# Nanobody mutations against a RelE/ParE family toxin

The target is a type II toxin-antitoxin system RelE/ParE family toxin.

Target sequence: MRLFMFTSQAKDDLHAFAGDEAGSKLPSKYAPWGLTGTLGSRESPPHKFPRKAIEQAISTDGFQLWRMKSKG

Starting nanobody, numbered sequentially: DVQLVESGGGLVHPGGSLRLSCAASGRTFGIPAMGWFRQAPGKDREFVAAIILSNGPTYYADSVQGRFTISRDNDKNSVYLQMNSLKPEDTAVYYCAAVDASESFNLLFFYDYWGRGTQVTVSS

Backbone model:
Amino acid sequence: MRLFMFTSQAKDDLHAFAGDEAGSKLPSKYAPWGLTGTLGSRESPPHKFPRKAIEQAISTDGFQLWRMKSKG
Amino acid sequence: DVQLVESGGGLVHPGGSLRLSCAASGRTFGIPAMGWFRQAPGKDREFVAAIILSNGPTYYADSVQGRFTISRDNDKNSVYLQMNSLKPEDTAVYYCAAVDASESFNLLFFYDYWGRGTQVTVSS
């Protein structure tokens, strides 16, 4: 499954994986979303997040959000 | 407003074992998940393992699957990482992380709270 990667322009450090290049199922609460890249089926997600869990969330919810907020 | 304190790091030979602990304090009510990340010098912080605190499902990075086990003790607001069959490439600072509550999404990867880290060194 090809993954499409997005970054929210409304919430700091908020990112998403989606199943389509338009990000059509991404939640509007955190819009606008900017496409930042794609991952082919053999490429590792950023931070080595487990691909199986990401794909399952896309299948059920249309996306998988992630954020690794740093405390100062 | 969650504080996370890791412990249990140290020096171990290849093939050895370590058990990391992470205690959460502060506003711990309702934390949906906690996990472990690690960072080796010059590398990006990478996911290691996570657990859903309400019912216990676990998730692992491919590189640690079958060797590491995450577990929880909800009475102590704590999670643990049992690390077996350690390799030199497991050498890193290990960070405990906690997910912030969210409204309507899978929260497995929303890590807003971080500990200061504990060093794990695997060397002959």
């Amino acid at each position: 499954m090809r993954l499409f990667m997005f970054t929210s322009q409304a919430k700091d450090d908020l990112h998403a994986f989606a199943g389509d290049e338009a990000g059509s199922k991404l939640p509007s609460k955190y819009a606008p979303w900017g496409l930042t890249g794609t991952l082919g089926s053999r490429e590792s997600p950023p931070h080595k997040f487990p691909r199986k869990a990401i794909e399952q969330a896309i299948s059920t919810d249309g996306f998988q959000l992630w954020r690794m907020k740093s405390k100062g | 407003d969650v504080q996370l304190v890791e412990s249990g790091g140290g020096l171990v030979h290849p093939g050895g074992s370590l058990r990391l602990s992470c205690a959460a304090s502060g506003r711990t009510f309702g934390i949906p998940a906690m996990g472990w990340f690690r960072q080796a010098p010059g590398k990006d912080r990478e996911f290691v393992a996570a657990i859903i605190l309400s019912n216990g499902p676990t998730y692992y990075a491919d590189s640690v699957q079958g060797r590491f086990t995450i577990s929880r003790d909800n009475d102590k607001n704590s999670v643990y990482l049992q690390m077996n069959s350690l390799k030199p490439e497991d050498t890193a600072v290990y960070y405990c992380a906690a997910v912030d509550a969210s409204e309507s999404f899978n929260l497995l990867f929303f890590y807003d709270y971080w500990g200061r880290g504990t060093q794990v060194t695997v060397s002959s």

Every structure here is a computed model, and every binding outcome is a prediction from those models.

## 1. Y59E and Y111D

The reference, meaning the best design so far, is initially the starting nanobody. Its CDR2 residue Y59 contacts target A53, and its CDR3 residue Y111 forms backbone hydrogen bonds with target R67 and K69. Is the effect of Y59E with Y111D on predicted affinity positive, negative, or null?

Prediction: Strongly negative. The candidate cannot be placed reliably on the target. Replacing aromatic rings with acids may disrupt packing, but either mutation could be responsible.

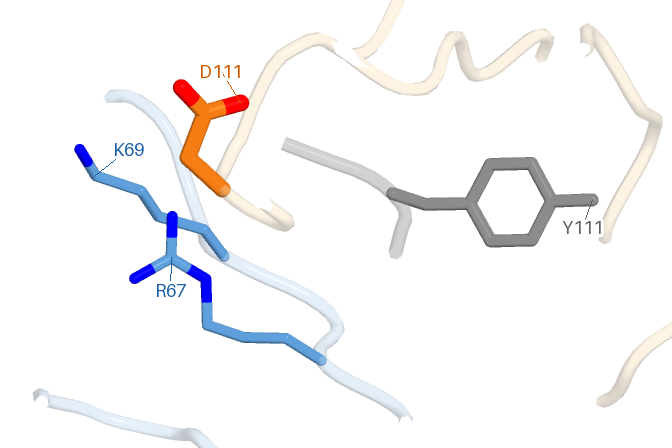
Y111D, overlaid on the reference pose near target R67 and K69, with the old side chain gray, the new orange and target residues blue. Dashes in these pictures mark polar contacts in a single prediction; only those that persist from model to model count as bonds in the text.

## 2. F109M and Y111F

In CDR3, F109 nestles against target F49, P50, A53, Q64 and W66, while Y111 bonds through its backbone. True or false: the F109M/Y111F candidate is predicted to bind less tightly than the reference.

Prediction: False; binding is roughly equal, so the reference stays. M109 trades target A53 for I54, F111 touches target F49, and both keep their backbone bonds. Similar hydrophobic bulk probably explains the tolerance.

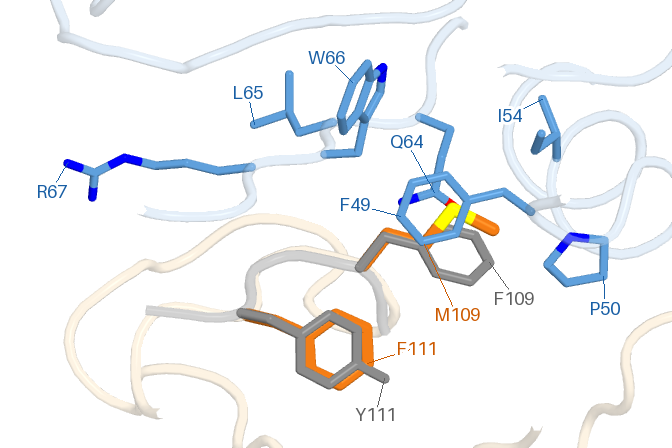
F109M and Y111F with target F49, P50, I54, W66 and R67.

## 3. S102T and F109I

CDR3 residue S102 has no lasting target contact, whereas F109 occupies the patch around target F49 and W66. Categorise S102T with F109I: predicted to be affinity-enhancing, affinity-reducing, or affinity-neutral.

Prediction: Affinity-neutral, and neither is kept. T102 also makes no lasting contact. I109 loses target P50 and A53 but holds F49, Q64, W66 and the backbone bond to R67, apparently enough here.

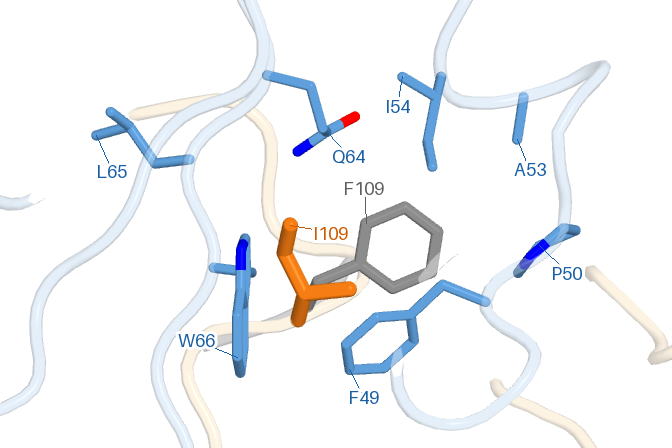
F109I with target F49, P50, A53, Q64 and W66.

## 4. E103D and N106S

In CDR3, E103 forms a salt bridge with target K29 and a hydrogen bond with Y30, while N106 hydrogen-bonds to target Q64. Do E103D and N106S have a positive, negative, or null effect on predicted affinity?

Prediction: Null, leaving the reference unchanged. D103 pairs with target K11 instead, and S106 still bonds to Q64. One lysine partner may substitute for another.

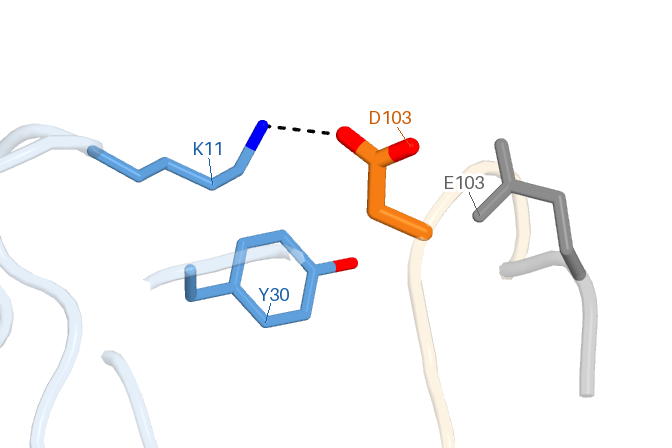
E103D with target K11 and Y30, the old binder overlaid on the new pose.

## 5. E103D and N106P

This candidate again shortens E103, the partner of target K29 and Y30, and puts proline in place of N106, the partner of target Q64. True or false: it is expected to bind less tightly than the reference.

Prediction: False; binding is about the same, and the reference stands. D103 again finds target K11. P106 gives up the hydrogen bond and leans on target F63, so that bond seems replaceable.

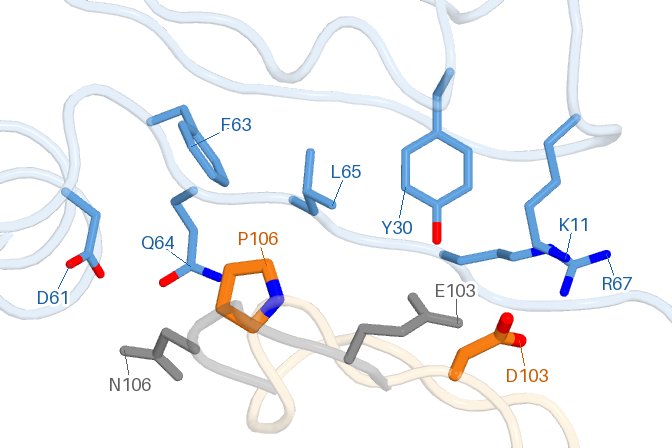
N106P and E103D with target K11, Y30, F63 and Q64.

## 6. N106D and Y113V

N106 bonds to target Q64, while CDR3 residue Y113 makes no consistent target contact. Is N106D with Y113V predicted to enhance affinity, reduce it, or be neutral?

Prediction: Affinity-neutral, so neither carries forward. D106 only grazes target Q64 and L65, V113 makes no lasting contact, and binder F105 loses target L65. These contacts appear to be dispensable here.

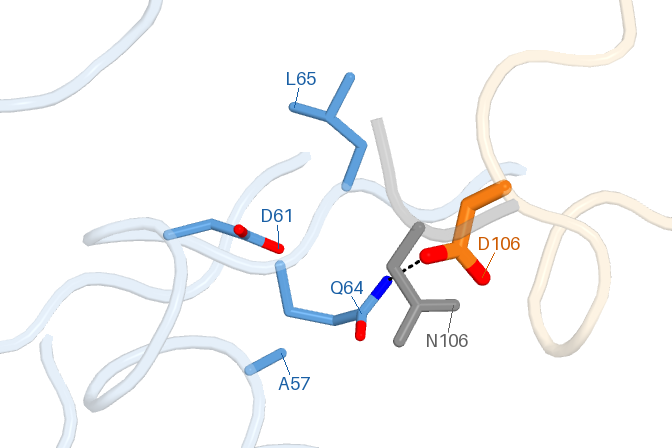
N106D with target A57, D61, Q64 and L65.

## 7. F109S

F109 rests its ring against target F49, P50, A53, Q64 and W66 and forms a backbone bond with R67. Is the computed effect of F109S on affinity positive, negative, or null?

Prediction: Negative, and it is discarded. S109 merely brushes target residues 64 to 67 and loses the backbone bond. Binder D112 and W114 also release target K69. Serine is probably too small and polar for this patch, and new salt bridges elsewhere, to target K48 and K71, do not compensate.

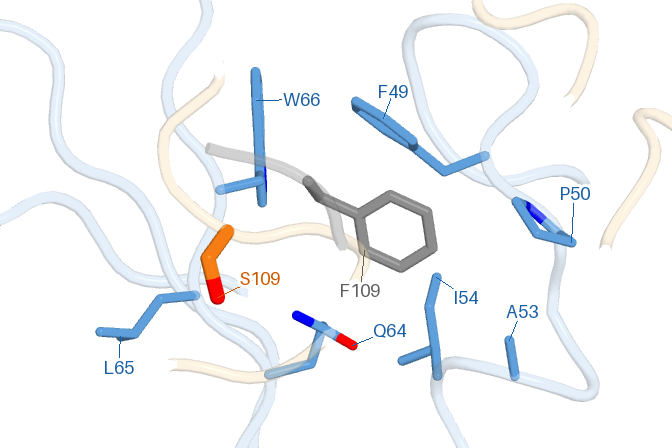
F109S with target F49, P50, A53, Q64 and W66.

## 8. F105W and F109M

CDR3 residue F105 touches target P27, Y30, F63 and L65, and F109 covers the F49/W66 patch. True or false: F105W with F109M gives weaker predicted binding than the reference.

Prediction: False; the two are comparable, and the reference remains. W105 keeps only target F63 and L65, while M109 again swaps A53 for I54. Both remain large and hydrophobic, which likely preserves the essential packing.

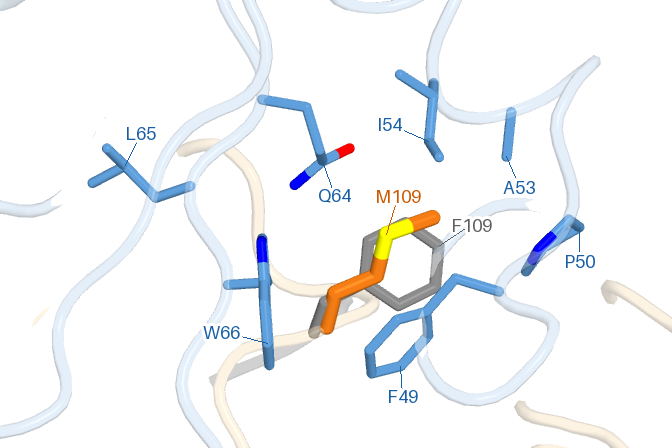
F109M with target F49, P50, A53, I54 and W66.

## 9. S102Y and L108S

In CDR3, S102 has no persistent target contact, and L108 only skims target A53. Categorise the predicted effect of S102Y with L108S: enhancing, reducing, or neutral.

Prediction: Strongly affinity-reducing, so both are dropped. No reliable complex emerges, and the old contacts do not explain why. Tyrosine might crowd the loop, or L108 might support its shape.

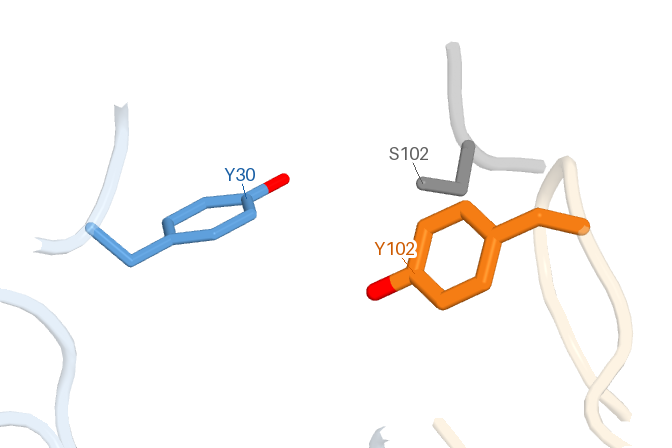
S102Y near target Y30, with the candidate overlaid on the reference pose.

## 10. F110L

CDR3 residue F110 lies against target L14 and L65. Is the effect of F110L on modelled affinity positive, negative, or null?

Prediction: Positive, and this candidate becomes the reference. L110 keeps target L65 and exchanges L14 for W66, while binder N106 gains contact with target F63. The smaller hydrophobic side chain may let the loop settle more comfortably along this target strand.

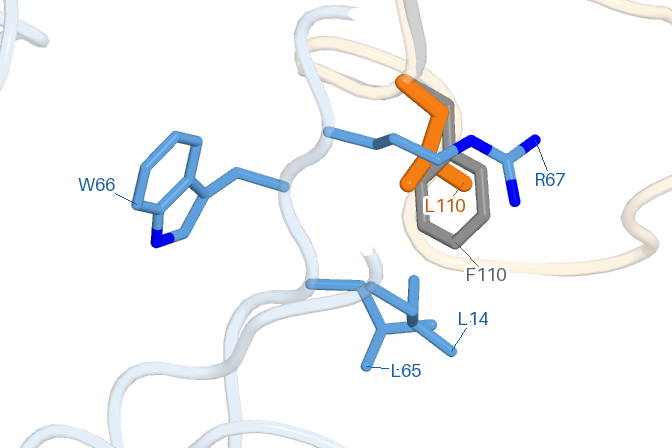
F110L with target L14, L65, W66 and R67.

## 11. Y111H and D112Y

Y111 makes backbone bonds to target R67 and K69. Its CDR3 neighbour D112 forms a salt bridge with R67 and touches K69. True or false: Y111H with D112Y is predicted to bind less tightly than the reference.

Prediction: True, by a wide margin, so the reference holds. The model finds no dependable binding arrangement. Losing the acid opposite target R67 is a plausible cause, though a more polar ring at 111 may also matter.

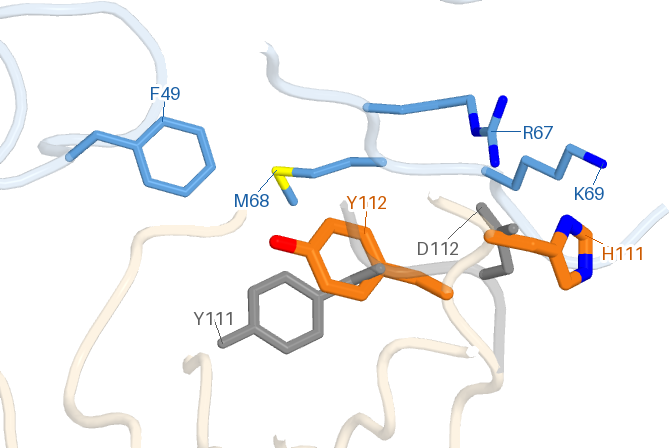
D112Y and Y111H, overlaid on the reference pose near target F49, R67, M68 and K69.

## 12. Y59V and F109M

Y59 and F109 both touch target A53, with F109 also covering the F49/W66 patch. Categorise Y59V with F109M as affinity-enhancing, affinity-reducing, or affinity-neutral in the model.

Prediction: Affinity-enhancing, and both join F110L in the reference. V59 contacts target P50, and M109 reaches I54 in place of A53. Together they may fit the start of this target helix better. Earlier pairs containing F109M were neutral, which hints at valine without isolating it.

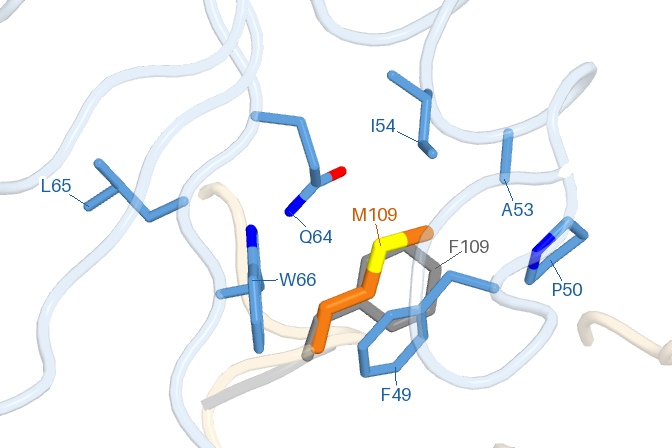
F109M with target F49, P50, A53, I54 and W66.

## 13. M109V and D112W

M109 contacts target F49, P50, I54, Q64 and W66, and D112 pairs with target R67. Is the predicted effect of M109V with D112W positive, negative, or null?

Prediction: Negative, so neither is retained. V109 no longer reaches target P50 or I54. W112 lies against target K11, R67 and K71 but cannot form a salt bridge. Reduced packing, lost charge pairing or both could account for the decline.

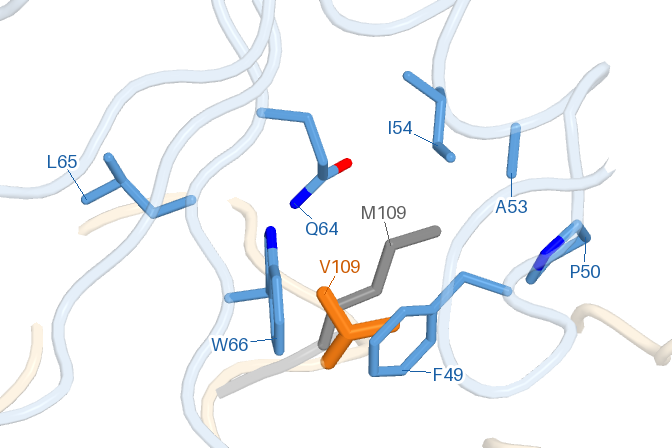
M109V with target F49, P50, I54, Q64 and W66.

## 14. L110D and D112S

L110 now touches target L65, W66 and R67, while D112 supplies the salt bridge to R67. True or false: L110D with D112S is expected to bind less tightly than the reference.

Prediction: True, far less tightly, and the reference is unchanged. D110 takes over the salt bridge but loses target L65 and W66, while S112 makes a backbone bond with target K71. Relocating the acid apparently cannot replace the original combination of packing and charge.

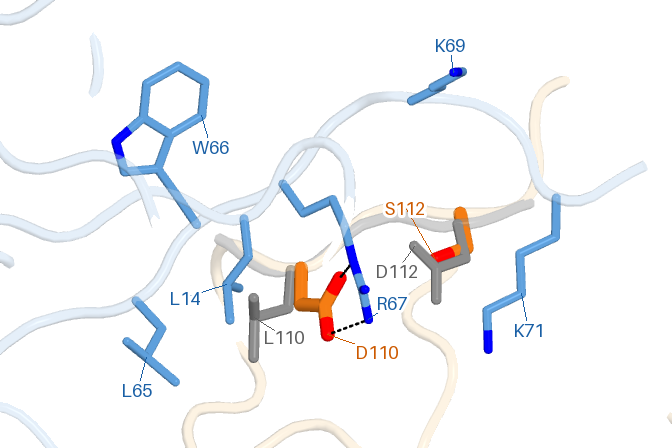
L110D and D112S with target L65, W66, R67 and K71.

## 15. M109F and L110A

M109 fills the target's F49/W66 patch, and L110 runs along target L65, W66 and R67. Is M109F with L110A predicted to be affinity-enhancing, affinity-reducing, or affinity-neutral?

Prediction: Affinity-neutral, so the reference stays. F109 regains target A53 in place of I54, A110 touches only W66, and binder N106 loses its bond to target Q64. The ring may offset the trimmed neighbour, or position 110 may need little bulk.

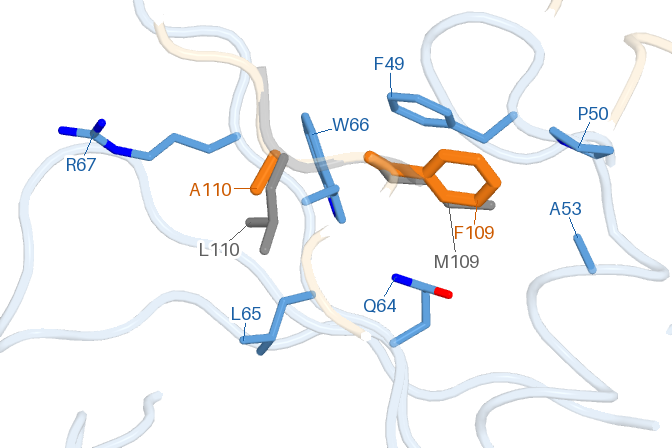
M109F and L110A with target F49, A53, L65, W66 and R67.

## 16. F105L and M109I

F105 now contacts only target F63, while M109 extends across the patch to target P50 and I54. Do F105L and M109I have a positive, negative, or null effect on computed affinity?

Prediction: Negative, and both are set aside. L105 scarcely reaches target F63, I109 loses P50 and I54, and binder N106 loses its bond to Q64. Isoleucine was tolerated in candidate 3, so the cost may come from position 105 or from thinning both contacts together.

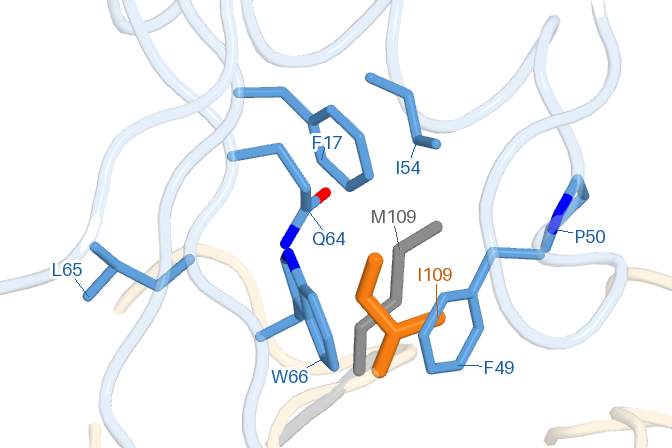
M109I with target F49, P50, I54, Q64 and W66.

## 17. S104E and L107Y

Neither S104 nor L107, both in CDR3, maintains a target contact. True or false: S104E with L107Y lowers predicted affinity relative to the reference.

Prediction: False; it binds more tightly and becomes the reference. Neither new side chain makes a lasting contact, and binder D44 loses a hydrogen bond to target H47. The contacts do not explain the gain, though loop shape or overall charge might.

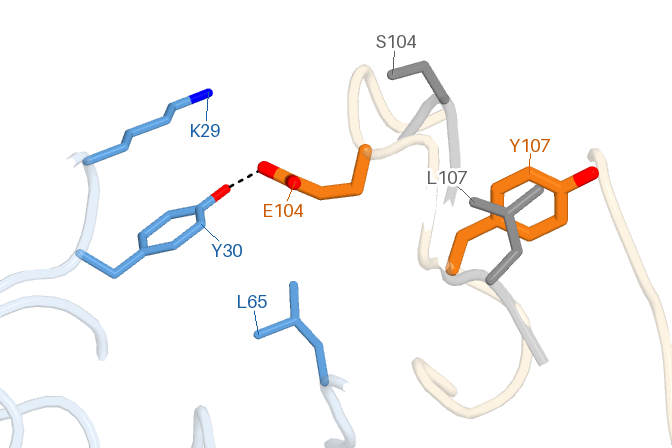
S104E and L107Y with target K29, Y30 and L65.

## 18. M109F and Y111F

M109 now touches target F49, P50, A53, I54, Q64 and W66, and Y111 retains its backbone bonds to target R67 and K69. Categorise the predicted effect of M109F with Y111F: enhancing, reducing, or neutral.

Prediction: Affinity-enhancing, and both are kept. F109 holds the same partners except I54, and F111 preserves the backbone bonds. A rigid ring at 109 and a less polar one at 111 may suit the altered loop, but the contacts do not settle which matters.

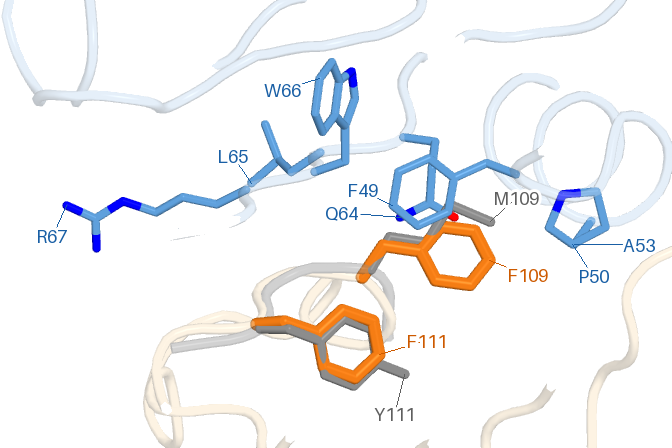
M109F and Y111F with target F49, P50, A53, W66 and R67.

## What this target wants from a binder

Candidate 18 is the best design, with a confidently modelled interface and much stronger predicted binding than the start. It carries Y59V, S104E, L107Y, F110L and Y111F, with position 109 back to phenylalanine.

Final sequence: DVQLVESGGGLVHPGGSLRLSCAASGRTFGIPAMGWFRQAPGKDREFVAAIILSNGPTVYADSVQGRFTISRDNDKNSVYLQMNSLKPEDTAVYYCAAVDASEEFNYLFLFDYWGRGTQVTVSS

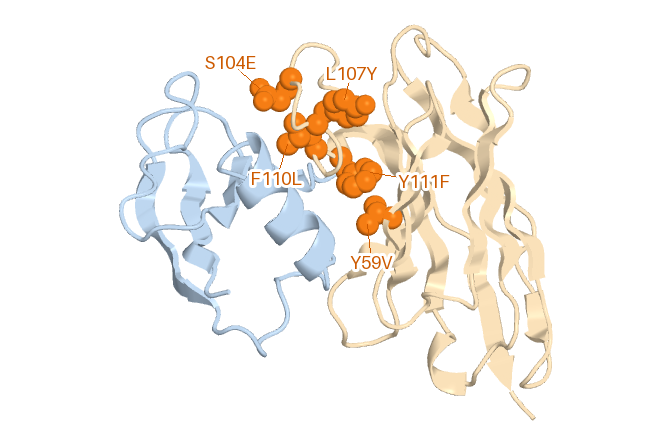
The final complex, with the target pale blue, the binder pale orange and side chains that differ from the start shown as orange spheres.

The predictions favor a CDR3 that follows the target's Q64 to M68 strand, secured by backbone bonds from binder positions 109 and 111 to target R67 and K69. Position 109 suits a large hydrophobic side chain, phenylalanine or methionine, against target F49, P50 and W66. Position 110 does better with leucine than phenylalanine beside target L65 and W66. The best designs keep phenylalanine or tyrosine at 111, aspartate at 112 opposite target R67, and an aromatic ring at 105 against target F63.

Outside CDR3, binder V59 meets target P50, and the unmutated framework residues F37, R45, E46, F47 and W114 cover target H47 to P50 and M68. In the final model, binder E104 hydrogen-bonds to target Y30 and N106 to D61 and Q64, although 106 accepted several substitutions earlier.

The predictions disfavor serine at 109. With less certainty, because these mutations came in pairs, they also argue against acids at 59, 110 or 111, histidine at 111, removing the acid at 112, shrinking 105 and 109 together, and combining S102Y with L108S.